Antibody variants against ornithine cyclodeaminase

Target (residues written without a prefix): MKRHATAHWSGNLADGTGSLTTQSGALSDHAYSFKARFEDESGTSGTNPEELLAAAHAGCFTMQLSHLLAENGTPATDLDTKCIVSVEPKDGGGFEITRSALTLTAVVEGIEQDDFDAIADKAKNGCPMSVALGAIDITLGTQLQ

Starting Fv (heavy chain H:, light chain L:, each numbered sequentially): VH: QVQLQESGPGLVAPSQSLSITCTVSGFSLTGSLLNWVRQPPGKGLEWLGMIWDERIISYNSALKSRLSISKDNSKSQVFLKMNSLHTDDTARYYCARLGSRGRIYWGQGTTLTVSS VL: DIVLTQSPASLSASVGETVTITCRASGNIDDDLAWYQQKQGKSPQLLVYYADELNDGVPSRFSGSGSGTQYSLKINSLQPDDFGSYYCQHRDLFSLTFGGGTKLEIK

The predicted pose of the binder on its target:
Amino acid sequence: MKRHATAHWSGNLADGTGSLTTQSGALSDHAYSFKARFEDESGTSGTNPEELLAAAHAGCFTMQLSHLLAENGTPATDLDTKCIVSVEPKDGGGFEITRSALTLTAVVEGIEQDDFDAIADKAKNGCPMSVALGAIDITLGTQLQ
Amino acid sequence: QVQLQESGPGLVAPSQSLSITCTVSGFSLTGSLLNWVRQPPGKGLEWLGMIWDERIISYNSALKSRLSISKDNSKSQVFLKMNSLHTDDTARYYCARLGSRGRIYWGQGTTLTVSS
Amino acid sequence: DIVLTQSPASLSASVGETVTITCRASGNIDDDLAWYQQKQGKSPQLLVYYADELNDGVPSRFSGSGSGTQYSLKINSLQPDDFGSYYCQHRDLFSLTFGGGTKLEIK
């Protein structure tokens, strides 16, 4: 199975503008810029590659966890996942992604805490996005309600 | 080894302008985040601004109207200019390179006294 | 702009005591908080990053904690070398903010 996205960019980094299009149309010529990526700490003035990566990781982890909980005979009622992706300056210049931090709040009937923790950790380590991000720190905090 | 050395005028009169130079070695200035931070005597640290690229510069919003940061990659130098000096601007001025995981590579700092 | 409110501004304590310094952010900073120690006449030295990760070579009597907008640095069993100033610090990629500092003095 293949999925694609395209990016277009005009101008230099600081003053240029770009657009993103995904296959599904979730983004369609959606504008992004350096200013929206790096100069708006609120992160609400546009999209950026790191928030798209955070969405991908949160979604991938949540789907994997849902599957594993159902296999355990304890399907989830609710799973709410937040993912925070950190971008930092690296030695030698430029930037790197250093961390993807997952925080999960879950409603799962009939599961013991120890079983839940083991299954959540398995989802964190086993989801395809976590495997792809193997070079960075991945953390998981959980709250079972 | 990473080194940063600030040099400046030492003493400047009020209403005049400050120019401080940070000379770096042991790393490429191109692609590095360089910061200016000051510390008044007996007081806390105050971030002034940073530069990554000649066009990518961020300033402390309270001081933005008086500050200008620039650099010359070929000389391995970063520059801080501050206009309309007040006696409150008396401080030790540092340049600093940011690294990952909380690392900051500080210069030794240079003291500016603003006095008539 | 994120503002860090650090408290107390000064603190007197004896060797062997345990102290806690707090740092409150004006908005959620998602554990992107560091703690620095500064001795008189020296540049700041990193103690903790990512809110609770101890920098290499820092004694285990130092620890950081917190999340969201509320963070703390705890120093167990104070030693003579621990007296000085402490700063919390938050960074985004192109912005840097320090707390107002805490002077820790011998009682």

All structures and binding effects below come from computer prediction, not from laboratory measurement.

Mutant 1. Do H:Ile56 to Phe, H:Arg97 to Tyr and L:His90 to Arg strengthen the hold on the target? Prediction: No, binding gets weaker. The mutant cannot be placed reliably, so its contacts are unknown. In the template (the best design so far, here the starting Fv), H:Ile56 lies against Ala14 and Phe34, H:Arg97 forms a salt bridge with Asp91, and L:His90 hydrogen-bonds to Glu41. Tyrosine cannot supply that salt bridge, a possible cause.

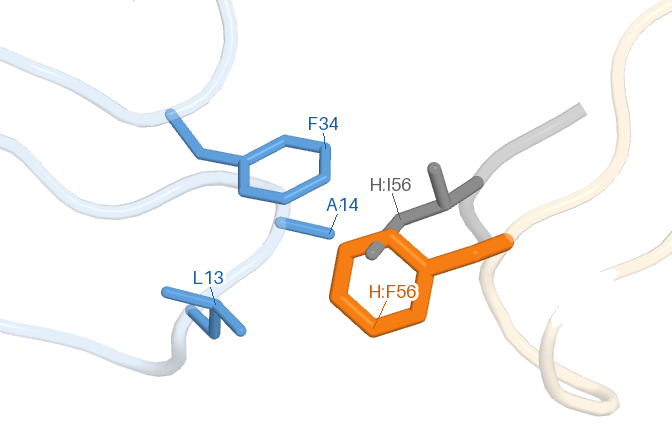
H:Ile56 to Phe near Leu13, Ala14 and Phe34, with the old side chain gray, the new one orange and target residues blue. Each close-up shows one of several predicted models, with close polar atoms joined by dashes; the description keeps to bonds found in a majority of the models.

Mutant 2. How should H:Trp52 to Tyr, H:Leu98 to Val and L:Ser95 to Pro affect binding? Prediction: Likely impaired relative to the template. No dependable pose emerges. H:Trp52 covers hydrophobic Leu13, Phe34 and Phe95, while H:Leu98 only grazes Pro89 and L:Ser95 has no steady partner. A smaller ring or a proline-constrained loop could be responsible.

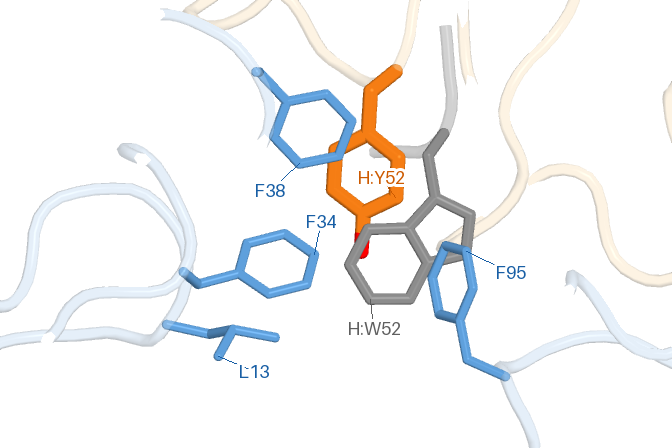
H:Trp52 to Tyr near Leu13, Phe34, Phe38 and Phe95.

Mutant 3. With H:Leu98 to Pro, would the complex be more or less stable? Prediction: More stable. Either side chain merely brushes Pro89, but neighboring H:Arg97 gains a hydrogen bond to the Lys90 backbone. Proline may hold CDR-H3 in a shape that suits the target. This mutant becomes the template.

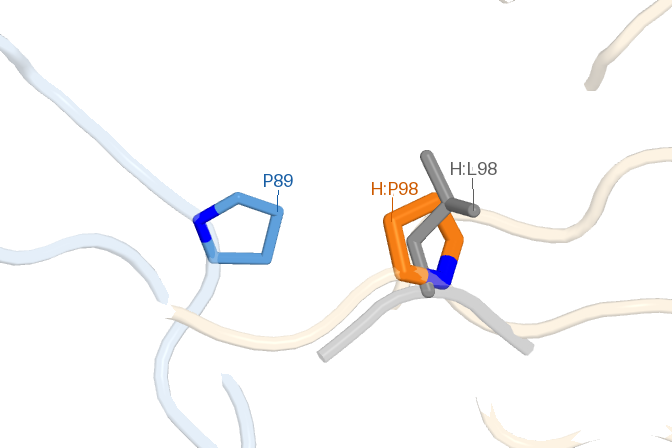
H:Leu98 to Pro beside Pro89.

Mutant 4. Does L:Tyr50 to Phe tighten binding? Prediction: No, binding stays roughly where it was. Removing this CDR-L2 hydroxyl ends hydrogen bonds to Glu88 and Thr98. The ring still rests on Glu88 and Arg99 and adds Ser86, while L:Glu53 gains a salt bridge with Arg99. These gains may offset the loss. The template is unchanged.

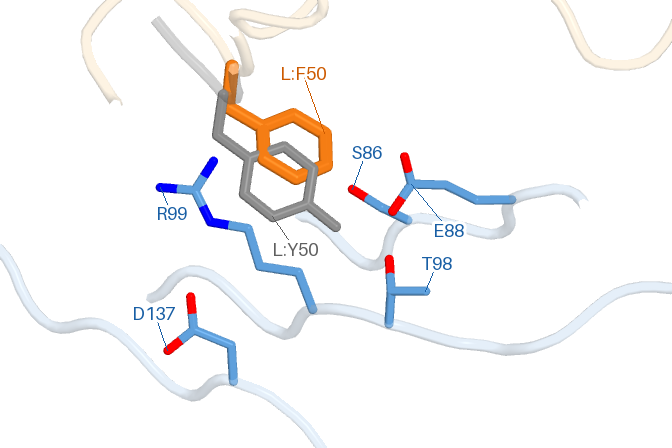
L:Tyr50 to Phe among Ser86, Glu88, Thr98 and Arg99.

Mutant 5. What is expected from H:Leu33 to Ile, H:Gly99 to Ile, H:Arg101 to His and L:Tyr50 to Asp? Prediction: Binding is likely comparable to the template's. H:Ile33 keeps Phe95 but loses Pro89, and H:His101 loses the Asp137 salt bridge. H:Ile99 reaches Lys90 and Asp91, L:Asp50 trades its hydrogen bonds for a salt bridge with Arg99, and H:Arg97 pairs with Asp91. The exchanges seem to balance, and none is kept.

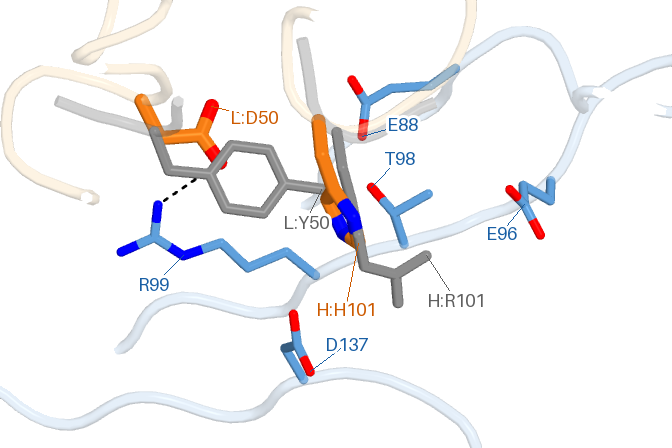
L:Tyr50 to Asp and H:Arg101 to His near Glu88, Thr98, Arg99 and Asp137.

Mutant 6. Would H:Leu33 to Trp, H:Arg103 to Asn, L:Tyr50 to Arg and L:Phe94 to Trp make the complex more or less stable? Prediction: Much less stable. Its placement is uncertain. Tryptophans may crowd the spaces where H:Leu33 meets Pro89 and Phe95 and L:Phe94 meets Phe34 and Phe38. L:Arg50 would also bring positive charge toward Arg99.

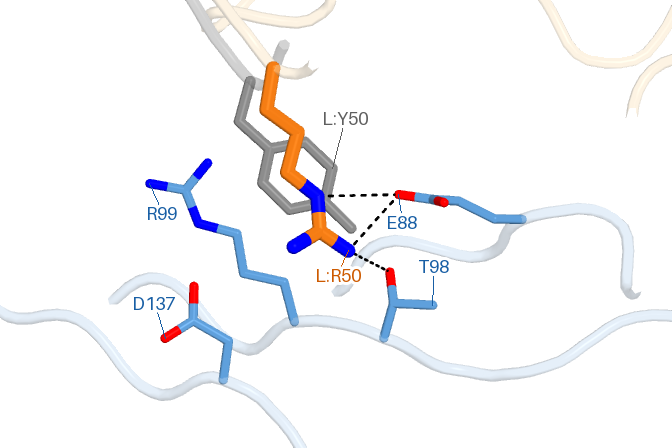
L:Tyr50 to Arg near Glu88, Thr98, Arg99 and Asp137.

Mutant 7. Do H:Trp52 to Tyr, H:Arg55 to Glu, H:Arg101 to Lys and L:Leu96 to Ile strengthen binding? Prediction: No, it weakens. H:Tyr52 retains Phe95 but loses Leu13 and Phe34. H:Glu55 exchanges the Asp15 salt bridge for a hydrogen bond to Asn12, and the shorter H:Lys101 no longer pairs with Asp137. A new salt bridge from L:Arg91 to Glu88 apparently cannot compensate.

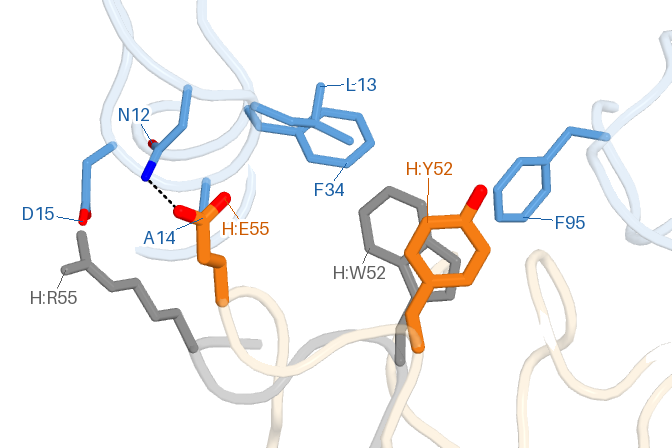
H:Arg55 to Glu and H:Trp52 to Tyr near Asn12, Leu13, Asp15, Phe34 and Phe95.

Mutant 8. How should binding respond to H:Ile56 to Val, L:Tyr50 to Met and L:Phe94 to Leu? Prediction: Likely severely impaired. No trustworthy pose is found. H:Ile56 and L:Phe94 both touch Phe34 in the template, so shrinking them together may leave that helix poorly covered. Methionine also removes the ring beside Glu88 and Arg99.

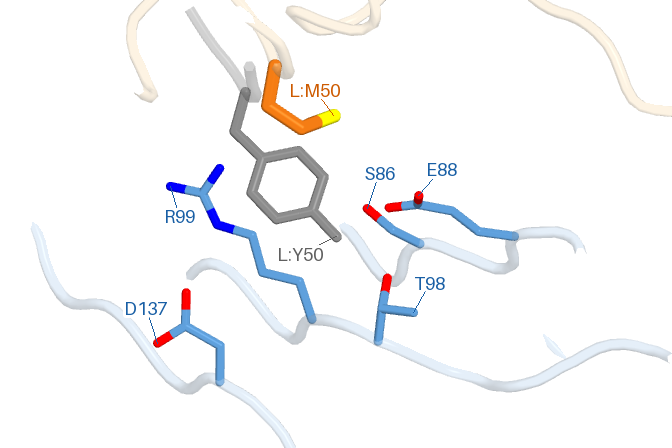
L:Tyr50 to Met near Ser86, Glu88, Thr98 and Arg99.

Mutant 9. With H:Ser100 to Gly, L:Asp30 to Ile and L:Tyr50 to Phe, does stability rise or fall? Prediction: It falls sharply. The binding position is unresolved. Since L:Phe50 alone is neutral, suspicion rests on the others. Isoleucine cannot replace the L:Asp30 salt bridge with Lys82, and glycine may loosen the backbone that hydrogen-bonds to Pro89.

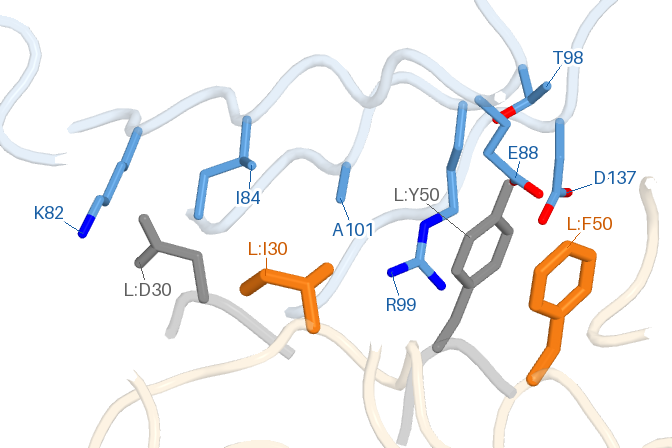
L:Tyr50 to Phe and L:Asp30 to Ile near Lys82, Ile84, Glu88 and Arg99.

Mutant 10. Do L:Asn28 to Tyr, L:Asp30 to Tyr and L:Tyr50 to Asn improve the hold? Prediction: No, binding gets weaker. Without a reliable pose, the cause is conjectural. CDR-L1 takes on two bulky rings and again loses the charge facing Lys82, while L:Asn50 offers less surface to Glu88 and Arg99.

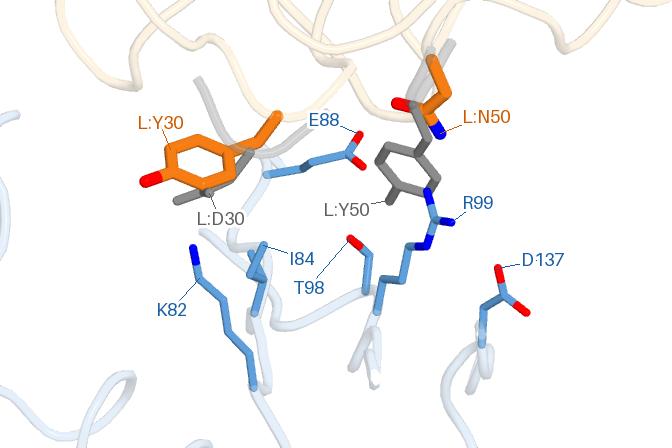
L:Tyr50 to Asn and L:Asp30 to Tyr near Lys82, Ile84, Glu88 and Arg99.

Mutant 11. What should follow from H:Ser32 to Glu, H:Arg97 to Tyr, L:Tyr50 to Phe and L:Glu53 to Arg? Prediction: Binding is likely far poorer than the template's. The mutant has no convincing placement. It gives up the arginine that hydrogen-bonds to the backbone of Lys90 and Asp91, and L:Arg53 might repel Arg99.

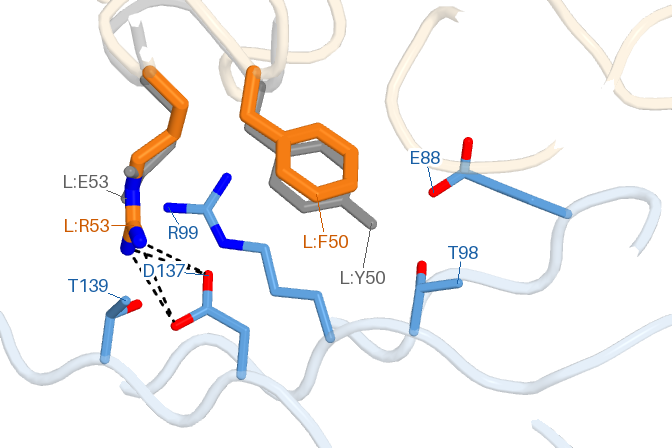
L:Tyr50 to Phe and L:Glu53 to Arg near Glu88, Arg99 and Asp137.

Mutant 12. Would H:Trp52 to Tyr, H:Arg55 to Glu and H:Ser58 to Lys leave the complex more or less stable? Prediction: About equally stable. These CDR-H2 substitutions lose contacts with Leu13, Phe34 and Asp15, and H:Lys58 only skims Glu39. The contacts do not explain the tolerance. Mutant 7 shares the first two substitutions, so its decline may involve H:Lys101 or L:Ile96. The template stands.

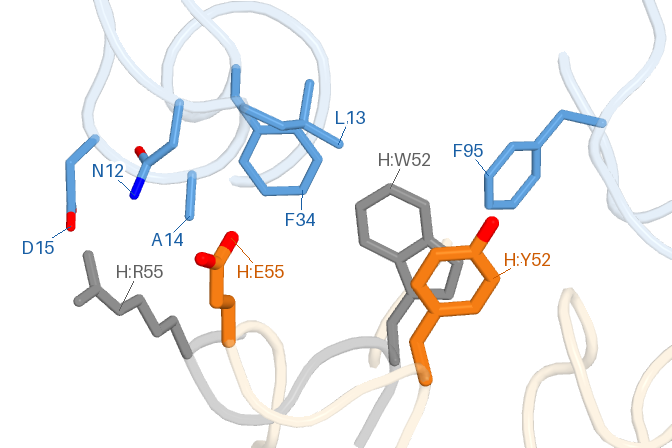
H:Trp52 to Tyr and H:Arg55 to Glu near Leu13, Asp15, Phe34 and Phe95.

Mutant 13. Do H:Leu33 to Phe, H:Arg55 to Glu and H:Gly99 to Leu strengthen binding? Prediction: Yes, they do. H:Phe33 in CDR-H1 adds Gly94 to its contacts with Pro89 and Phe95. H:Leu99 settles against Pro89 and Asp91, which glycine scarcely reaches. Fuller coverage of this stretch plausibly outweighs losing the Asp15 salt bridge and the H:Ser100 backbone bond to Pro89. All three enter the template.

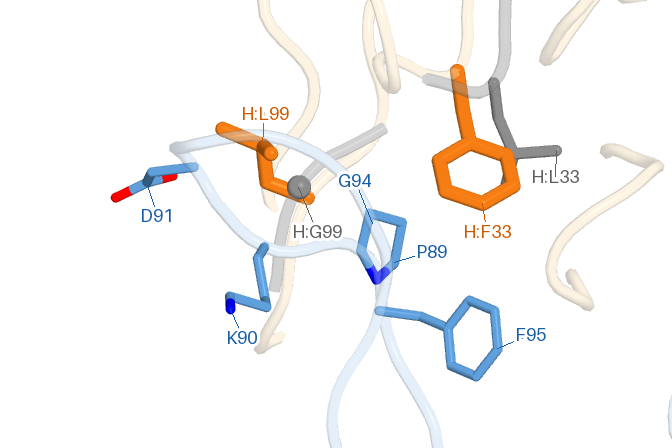
H:Leu33 to Phe and H:Gly99 to Leu around Pro89, Asp91, Gly94 and Phe95.

Mutant 14. What is the expected effect of H:Asp53 to Asn, L:Tyr50 to Phe and L:Phe94 to Ile? Prediction: Binding is likely improved relative to the template. L:Ile94 in CDR-L3 keeps Phe38 and exchanges Phe34 for Glu39. L:Phe50 again trades hydrogen bonds for contact with Ser86. H:Asn53 has no steady partner but removes a negative charge facing an acidic target. The gain cannot be assigned to one substitution, and all three carry forward.

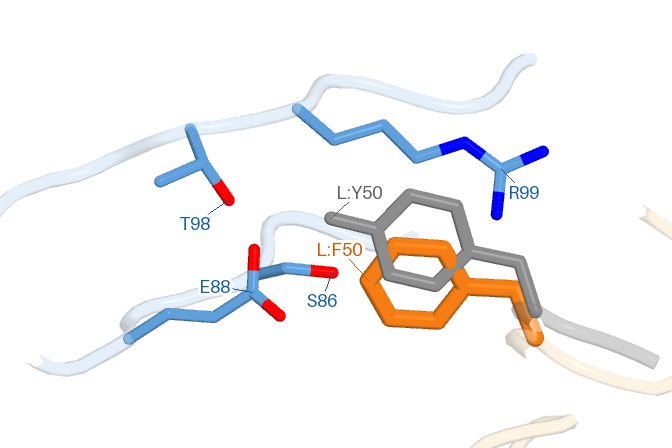
L:Tyr50 to Phe among Ser86, Glu88, Thr98 and Arg99.

Mutant 15. With H:Gly31 to Pro, H:Ile56 to Leu and L:Asp30 to Ala, is the complex more or less stable? Prediction: Far less stable. H:Pro31 preserves the backbone bond to Gly94, and H:Leu56 shifts from Ala14 toward Phe38. L:Ala30 gains a backbone hydrogen bond with Arg99 but forfeits the Lys82 salt bridge. Bonds from H:Arg101 to Glu88 and H:Glu55 to Asn12 also vanish, suggesting a wider disturbance.

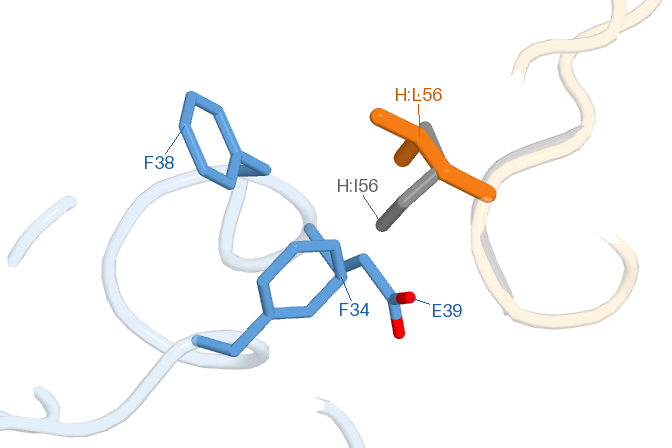
H:Ile56 to Leu near Phe34, Phe38 and Glu39, with the old binder laid onto the new pose.

Mutant 16. Do H:Phe33 to Val, H:Leu99 to Phe and H:Gly102 to Ala tighten the hold? Prediction: No, binding gets much weaker. H:Val33 reaches only Phe95 and H:Phe99 only Asp91, so both abandon Pro89, a plausible cause. H:Ala102, like glycine, hardly meets Glu88. H:Arg103 also loses its salt bridge with Asp91, although L:Arg91 gains one with Glu88.

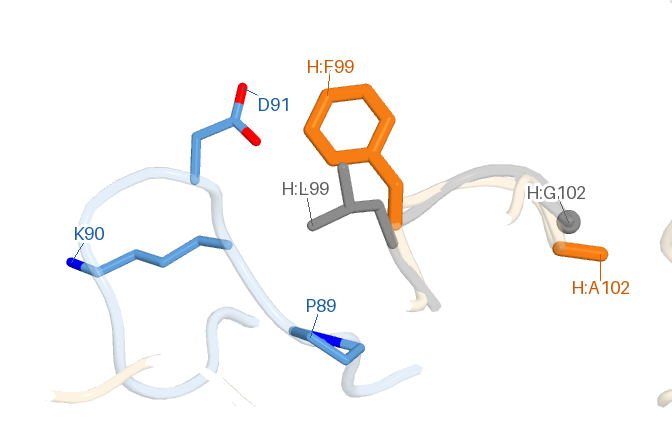
H:Leu99 to Phe and H:Gly102 to Ala near Pro89, Lys90 and Asp91.

Mutant 17. How should H:Trp52 to Tyr, L:Asp32 to Ser, L:Asn55 to Ala and L:Asp92 to Asn affect binding? Prediction: Likely improved relative to the template. L:Asn92 hydrogen-bonds to Glu41, where aspartate sets two negative charges together, so relieved repulsion is a reasonable explanation. H:Tyr52 leaves Leu13 and Phe95 for Gly94, while H:Ile56 picks up Leu13. Neither L:Ser32 nor L:Ala55 steadily contacts the target. All four are kept.

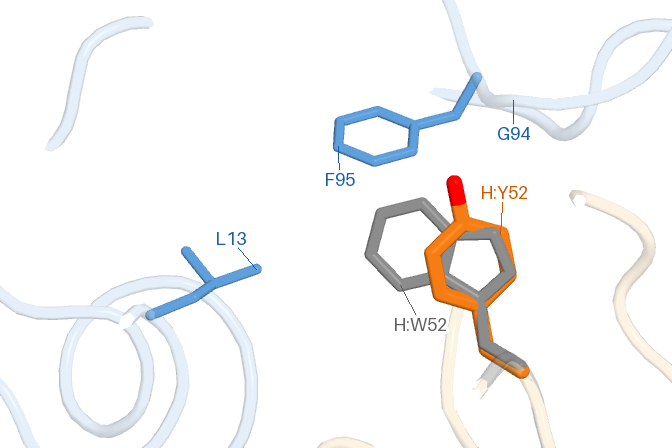
H:Trp52 to Tyr near Leu13, Gly94 and Phe95.

Mutant 17 is the best design overall, combining the substitutions of mutants 3, 13, 14 and 17. It is predicted to bind far better than the starting Fv, with a confidently modelled interface.

Final sequence: VH: QVQLQESGPGLVAPSQSLSITCTVSGFSLTGSFLNWVRQPPGKGLEWLGMIYNEEIISYNSALKSRLSISKDNSKSQVFLKMNSLHTDDTARYYCARPLSRGRIYWGQGTTLTVSS VL: DIVLTQSPASLSASVGETVTITCRASGNIDDSLAWYQQKQGKSPQLLVYFADELADGVPSRFSGSGSGTQYSLKINSLQPDDFGSYYCQHRNLISLTFGGGTKLEIK

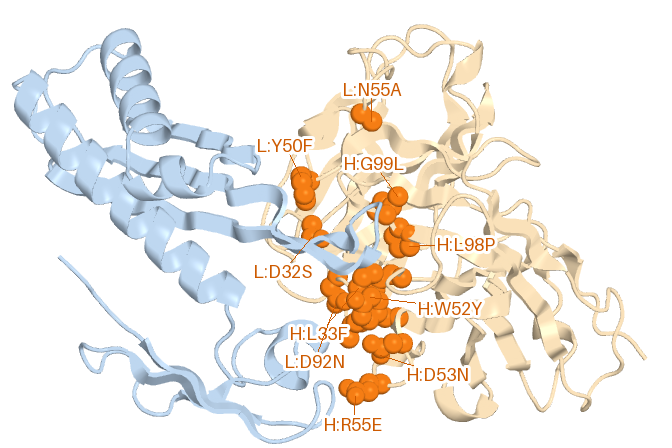
The final complex, with the target pale blue, the binder pale orange and side chains that differ from the start as orange spheres.

What does this target want? The predictions favor hydrophobic cover for Pro89 and Phe95, supplied by H:Phe33, H:Leu99 and L:Leu93, with proline at H:98 probably shaping the loop. They also favor isoleucines at H:56 and L:94 against Leu13, Phe34 and Phe38, and a ring at L:50 beside Glu88 and Arg99, whose hydroxyl is dispensable.

Around these contacts, the favored design matches polar partners: arginines at H:97 and H:103 for the Lys90–Asp91 turn, H:Arg101 for Asp137, L:Asp30 for Lys82, L:Glu53 for Arg99, and neutral L:His90 and L:Asn92 for Glu41. Although most of the evidence comes from combined substitutions, the predictions argue against removing L:Asp30 or H:Arg97, uncovering Pro89 from both H:33 and H:99, and placing like charges beside Glu41 or Arg99.